# Reviewing substitutions in a minibinder against VanA

This site on VanA, the vancomycin resistance protein of Enterococcus faecium, posed a mixed chemical problem. A binder had to satisfy an exposed strand edge, cover aromatic and aliphatic side chains, and accommodate both lysines and nearby acidic residues. All structures and binding outcomes described here were computed predictions rather than measurements.

Target sequence: MNRIKVAILFGGCSEEHDVSVKSAIEIAANINKEKYEPLYIGITKSGVWKMCEKPCAEWENDNCYSAVLSPDKKMHGLLVKKNHEYEINHVDVAFSALHGKSGEDGSIQGLFELSGIPFVGCDIQSSAICMDKSLTYIVAKNAGIATPAFWVINKDDRPVAATFTYPVFVKPARSGSSFGVKKVNSADELDYAIESARQYDSKILIEQAVSGCEVGCAVLGNSAALVVGEVDQIRLQYGIFRIHQEVEPEKGSENAVITVPADLSAEERGRIQETAKKIYKALGCRGLARVDMFLQDNGRIVLNEVNTLPGFTSYSRYPRMMAAAGIALPELIDRLIVLALKG

Starting minibinder, 94 residues: SRRRRYYSDDYYYYDDGNYRRFALKAGKDIVDVVYERDEDDDEDSSFEIYVNNKELRKLLIELIEKYGENPDNYDKLFDLMLEVGKEFLEKKKQ

In the starting model, the binder's fifth strand paired with the target backbone between Ile240 and His244, while its helices covered target Tyr238, Phe241 and Ile243. The rest of its sheet faced the target from Phe179 to Tyr192. Each design was compared with its parent, the best design up to that point. All substitutions were in the binder.

## Arg3Met/Ser46Leu

Binder Arg3, in a loop, formed a salt bridge with target Asp188, and Ser46, on the fifth strand, grazed target Lys183 and Ile240. Carrying Arg3Met/Ser46Leu, the modelled complex appeared far less stable than the parent. The binder could not be placed reliably. Losing the charge pair or putting leucine beside a lysine may have been responsible.

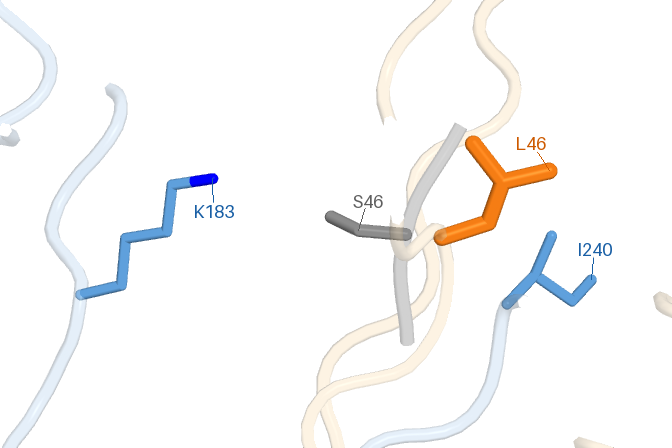
Ser46Leu is shown near target Lys183 and Ile240, with the old side chain gray, the new one orange and target residues blue. In every panel, a dashed line is a polar contact in that particular model; the text counts only contacts that most of the models share.

## Asp32Ser/Tyr74His

On the binder's fourth strand, Asp32 paired with target Lys182, while Tyr74 in its second helix rested against target Ile240 and Phe241. Asp32Ser/Tyr74His was expected to weaken binding greatly. No dependable pose emerged, perhaps because a salt bridge was removed just as a hydrophobic contact received a smaller, more polar ring.

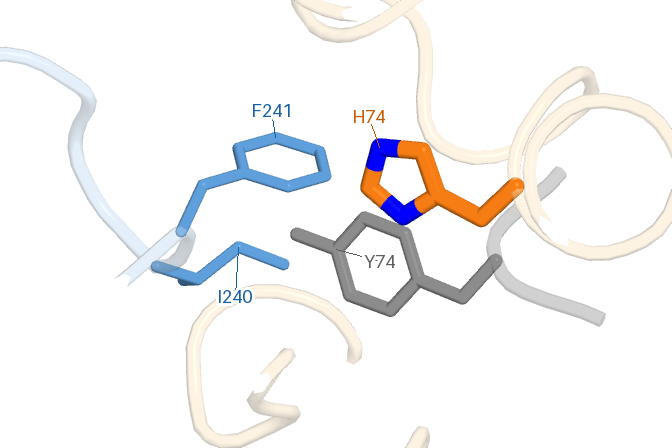
Tyr74His is shown with target Ile240 and Phe241.

## Ala23Val/Ser46Leu

This design enlarged two marginal binder residues: third-strand Ala23, near target Tyr192, and Ser46, near target Lys183 and Ile240. In silico, Ala23Val/Ser46Leu lowered affinity sharply, leaving the binding geometry uncertain. Leucine 46 had now featured in both poor designs, which cast suspicion on it without isolating its effect.

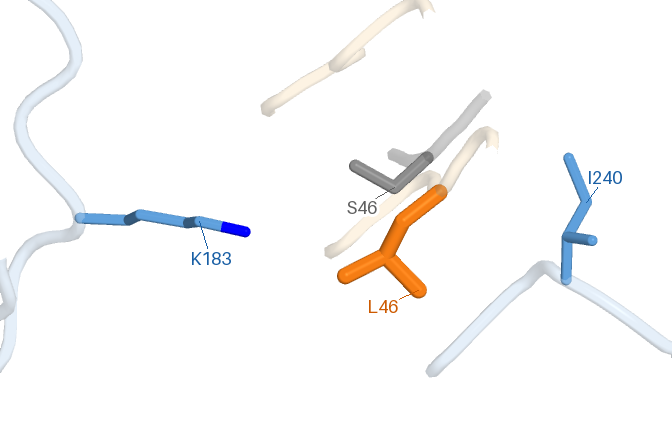
Ser46Leu is shown beside target Lys183 and Ile240.

## Ile49Trp/Val51Leu

In the binder's fifth strand, Ile49 made backbone hydrogen bonds with target Arg242 and His244 and lay against Ile243. Binder Val51 only brushed target Phe179 and His244. When it came to Ile49Trp/Val51Leu, predicted binding got much worse, with no trustworthy pose. Both original residues were beta-branched, a shape that favors strands, so their replacement may have loosened the pairing. Tryptophan may also have been too large.

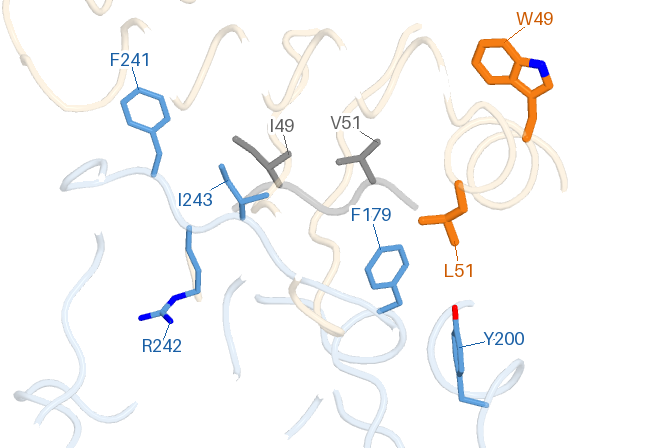
Ile49Trp/Val51Leu is laid onto the parent's pose, near target Phe179, Tyr200, Phe241, Arg242 and Ile243.

## Tyr12Phe/Ile64Tyr

Binder Tyr12, on the second strand, touched target Tyr192, and Ile64, in the first helix, sat among target Tyr238, Phe241 and Ile243. With Tyr12Phe/Ile64Tyr, the computed complex appeared much less stable than the parent, and its contacts could not be assigned. Since phenylalanine preserved the ring at position 12, crowding by the new tyrosine seemed the likelier cause.

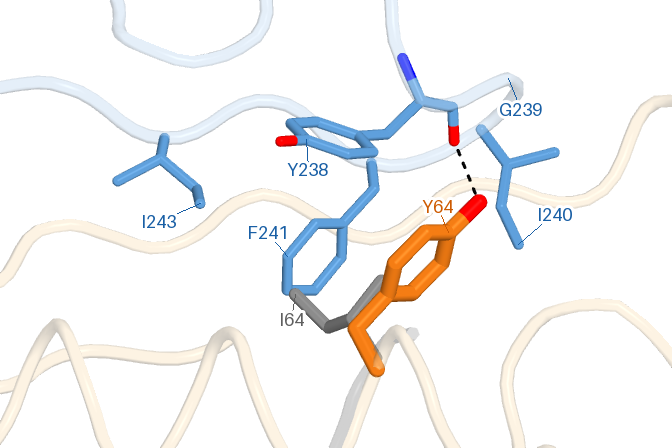
Ile64Tyr is shown among target Tyr238, Ile240, Phe241 and Ile243.

## Glu48Tyr/Ile49Ser

Binder Glu48 hydrogen-bonded to target His244, while its neighbor Ile49 paired with the target strand and covered Ile243. Glu48Tyr/Ile49Ser was expected to weaken binding severely. The prediction settled on no clear arrangement. Serine offered little nonpolar surface and tyrosine removed a carboxylate from basic surroundings, and either change could have destabilized the paired strand.

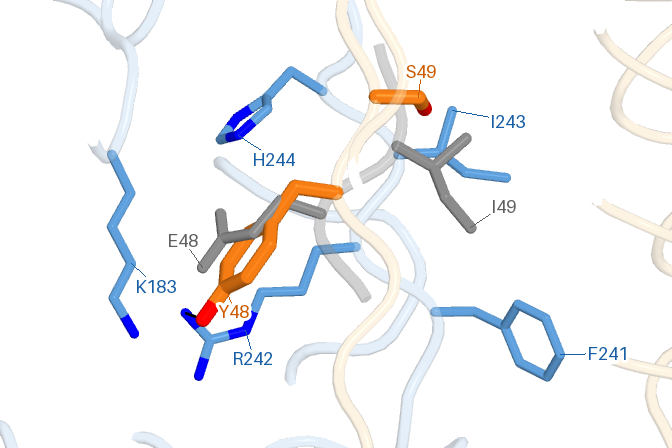
Glu48Tyr/Ile49Ser is shown with target Lys183 and Phe241 through His244.

## Tyr14Arg/Glu65Asp

Tyr14, on the binder's second strand, hydrogen-bonded to target Ser186 and lay across Asp188 and Glu189. Glu65, in its first helix, touched and hydrogen-bonded to target Tyr238. In silico, Tyr14Arg/Glu65Asp lowered affinity, and the pose was uncertain. Although arginine complemented the acidic patch in charge, it may have fitted less well than the ring, or the shorter aspartate may have failed to reach its partner.

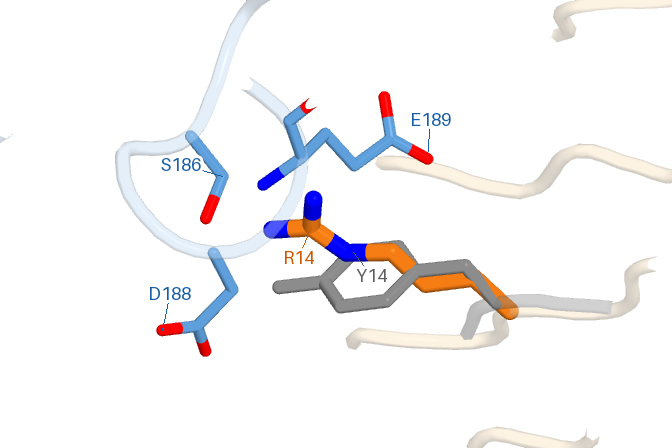
Tyr14Arg is laid onto the parent's pose beside target Ser186, Asp188 and Glu189.

## Tyr19Thr/Glu36Ser

Binder Tyr19, on the third strand, lay against target Asn185 and hydrogen-bonded to Glu189 and the Lys183 backbone. Binder Glu36, on the fourth, formed a salt bridge with target Lys183 and a hydrogen bond with Asn185. For Tyr19Thr/Glu36Ser, predicted binding got much better, and this design became the parent.

Thr19 and Ser36 both hydrogen-bonded to target Asn185. Binder Tyr14 gained a hydrogen bond to target Asp188, and binder Glu48 settled against target Lys183 and Arg242. Binder Arg21 and Ile30 stopped packing against target Lys182 and Phe179, respectively, and binder Tyr50 lost its hydrogen bond to the target Val181 backbone. Shorter polar side chains plausibly let the sheet seat better, though neither substitution could be credited alone.

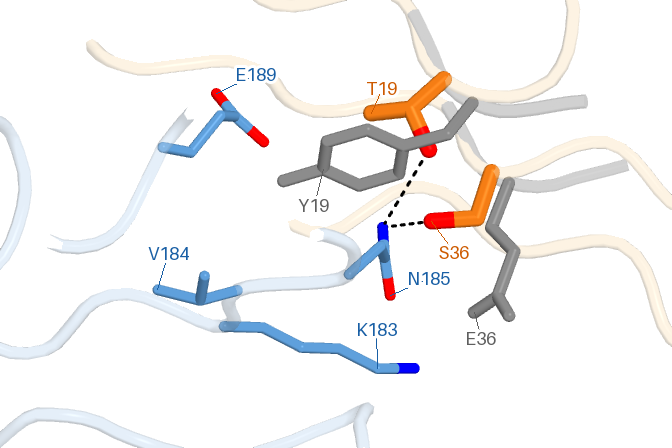
Tyr19Thr/Glu36Ser is shown with target Lys183, Val184, Asn185 and Glu189.

## Ser46Arg/Tyr50Phe

Binder Ser46 still skirted target Lys183 and Ile240, while Tyr50, farther along the strand, contacted target Ser178, Phe179, Val181 and His244. Carrying Ser46Arg/Tyr50Phe, the modelled complex appeared far less stable than the parent and lacked a reliable pose. Arginine may have been repelled by target Lys183. The missing hydroxyl was a less obvious cause, as Tyr50 made no hydrogen bond to the target in this parent.

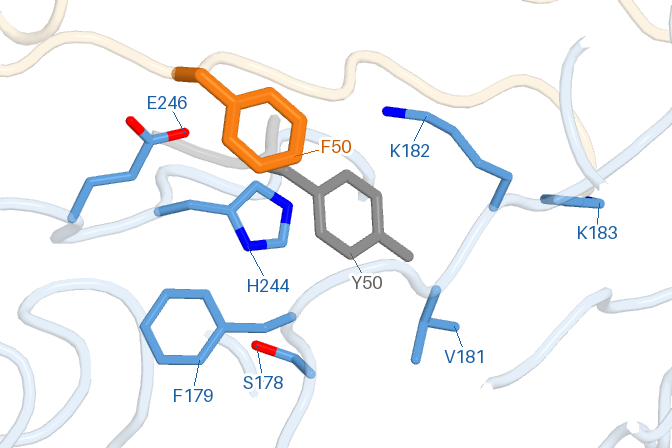
Tyr50Phe is shown among target Ser178, Phe179, Val181 and His244.

## Arg5Glu/Tyr50His

Arg5, on the binder's first strand, hydrogen-bonded to the backbone of target Asp188 and formed a salt bridge with Asp191. Binder Tyr50 lay against the target's Ser178 to Val181 loop and His244. Arg5Glu/Tyr50His was expected to weaken binding substantially. The new contacts were unresolved, but glutamate probably faced repulsion from the aspartates, and histidine offered less surface for packing.

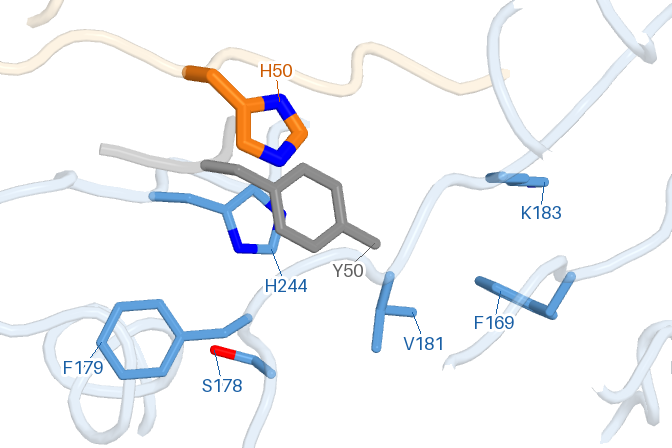
Tyr50His is shown near target Ser178, Phe179, Val181 and His244.

## Arg3Lys/Asp42Pro

Both positions lay in binder loops, where Arg3 paired with target Asp188 and Asp42 scarcely reached target Ile240. In silico, Arg3Lys/Asp42Pro raised affinity, and both substitutions were carried forward. Lys3 kept the salt bridge, and Pro42 made no persistent target contact. Proline may have stiffened the loop before the fifth strand, but the contacts did not explain the gain.

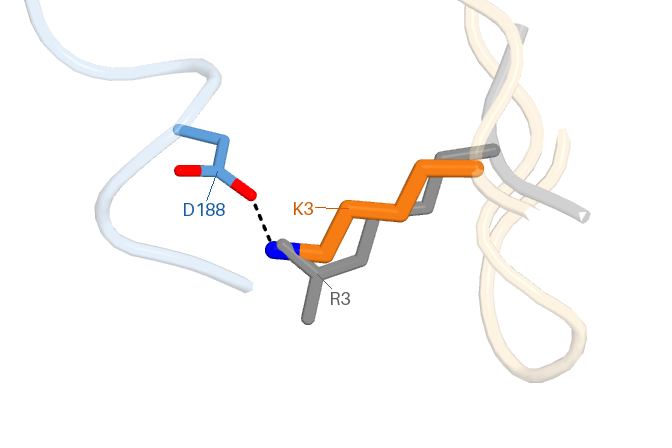
Arg3Lys is shown with target Asp188.

## Ala23Thr/Phe88Val

Binder Ala23 lay at the edge of target Tyr192, and Phe88, in the second helix, had no lasting target contact. With Ala23Thr/Phe88Val, predicted binding got worse. Thr23 hydrogen-bonded to target Tyr192, but that tyrosine lost its hydrogen bond with binder Asp32 and its packing with binder Arg21, which now sat close to the like-charged target Lys182. The new bond may have displaced better interactions, although valine could also have weakened the binder's own fold.

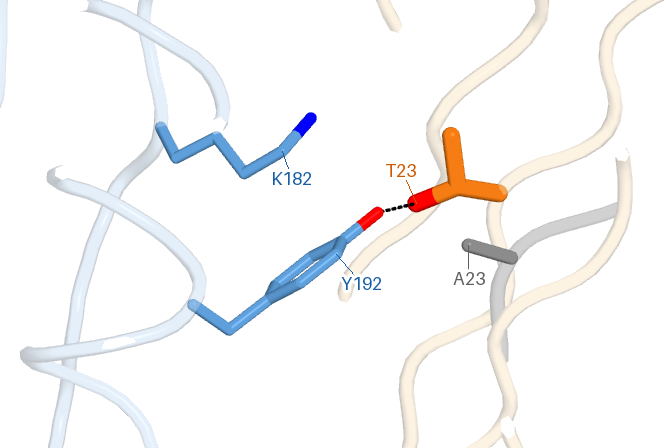
Ala23Thr is shown with target Lys182 and Tyr192.

## Phe47Leu/Ile64Val

Binder Phe47 made backbone hydrogen bonds with target Ile240 and Arg242 and leaned on Phe241. Binder Ile64 touched target Tyr238, Phe241 and Ile243. Carrying Phe47Leu/Ile64Val, the computed complex appeared far less stable than the parent. Both smaller residues still reached target Phe241, but Leu47 lost the backbone bond to target Ile240, and Val64 lost target Tyr238 and Ile243. Binder Ile61 also exchanged target Tyr238 for Glu254. The hydrophobic cluster was probably underfilled.

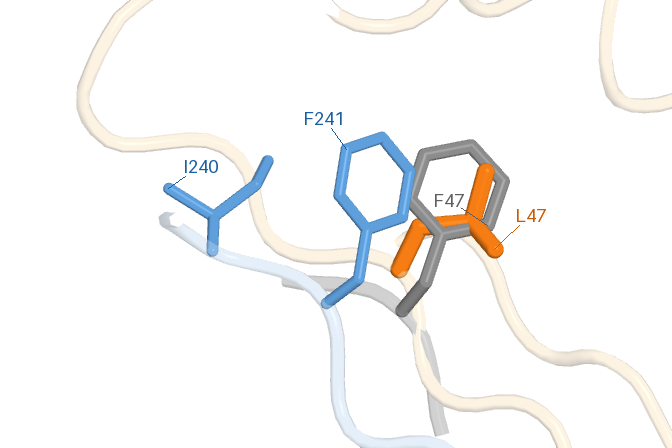
Phe47Leu is shown against target Ile240 and Phe241.

## Asp40Glu/Ser46Glu

In this parent, binder loop residue Asp40 had no consistent target contact, and Ser46 hydrogen-bonded to target Lys183. Asp40Glu/Ser46Glu was expected to weaken binding. Glu40 remained unengaged, while Glu46 formed a salt bridge with that lysine, so the contacts did not account for the loss. The bridge may not have repaid the cost of desolvating and ordering a longer side chain.

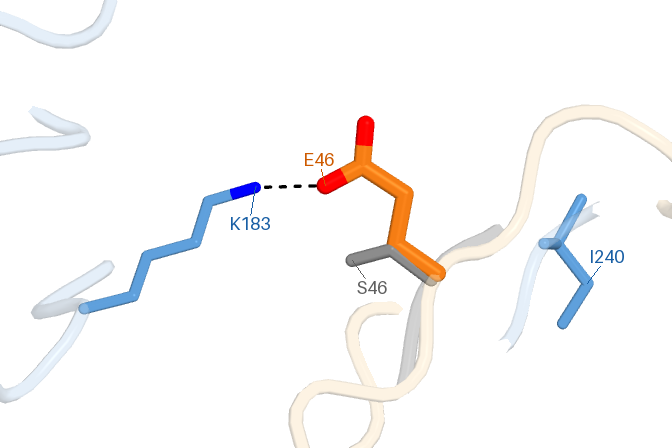
Ser46Glu is shown beside target Lys183 and Ile240.

## Lys3Arg/Glu48Leu

Binder Lys3 paired with target Asp188, and Glu48 lay against target Lys183 and Arg242 while hydrogen-bonding to His244. When it came to Lys3Arg/Glu48Leu, predicted binding got much worse, and no convincing pose remained. Earlier parents had tolerated Arg3, so the likelier cause was replacing glutamate with a nonpolar residue among basic and polar partners.

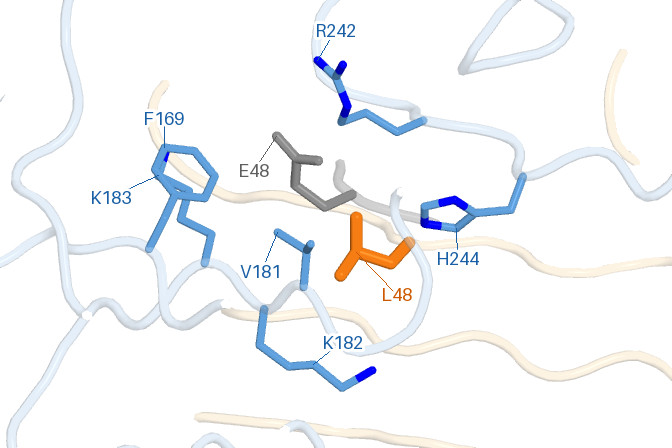
Glu48Leu is shown among target Lys182, Lys183, Arg242 and His244.

## Tyr19Thr/Glu36Ser/Arg3Lys/Asp42Pro

The best design overall carried these four substitutions. Its interface was modelled with confidence, and it was predicted to bind far better than the starting design.

Final sequence: SRKRRYYSDDYYYYDDGNTRRFALKAGKDIVDVVYSRDEDDPEDSSFEIYVNNKELRKLLIELIEKYGENPDNYDKLFDLMLEVGKEFLEKKKQ

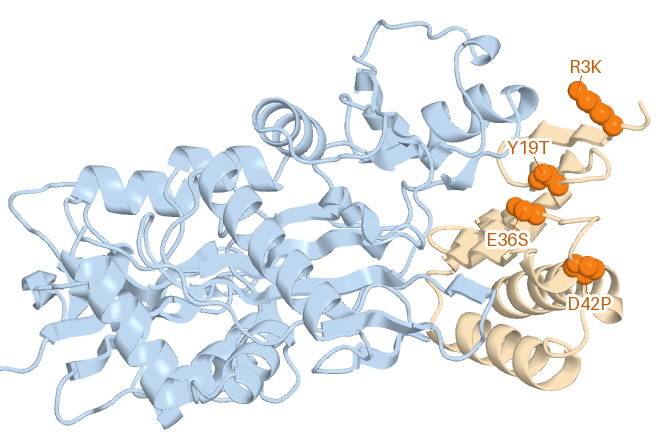
The whole final complex is shown with the target pale blue, the binder pale orange and the side chains that differ from the start as orange spheres.

## What this target wanted from a binder

The predictions favored a binder strand paired with target Ile240 to His244, carrying aromatic Phe47, acidic Glu48, beta-branched Ile49 and the large ring of Tyr50. Alongside it, binder Ile64 appeared well sized for target Tyr238, Phe241 and Ile243, as designs with either tyrosine or valine there fared much worse.

On the polar side, they favored short hydroxyl-bearing residues at binder positions 19 and 36, facing target Asn185. The best design also kept positive charges at positions 3 and 5 near target Asp188, Tyr14 and Arg21 against target Glu189, and aromatic cover for target Tyr192.

The predictions argued against enlarging binder Ala23 or Ser46, even when that supplied a new hydrogen bond or salt bridge, and against removing the acid at position 48. Because every design changed two residues together, these preferences for individual positions remained inferences.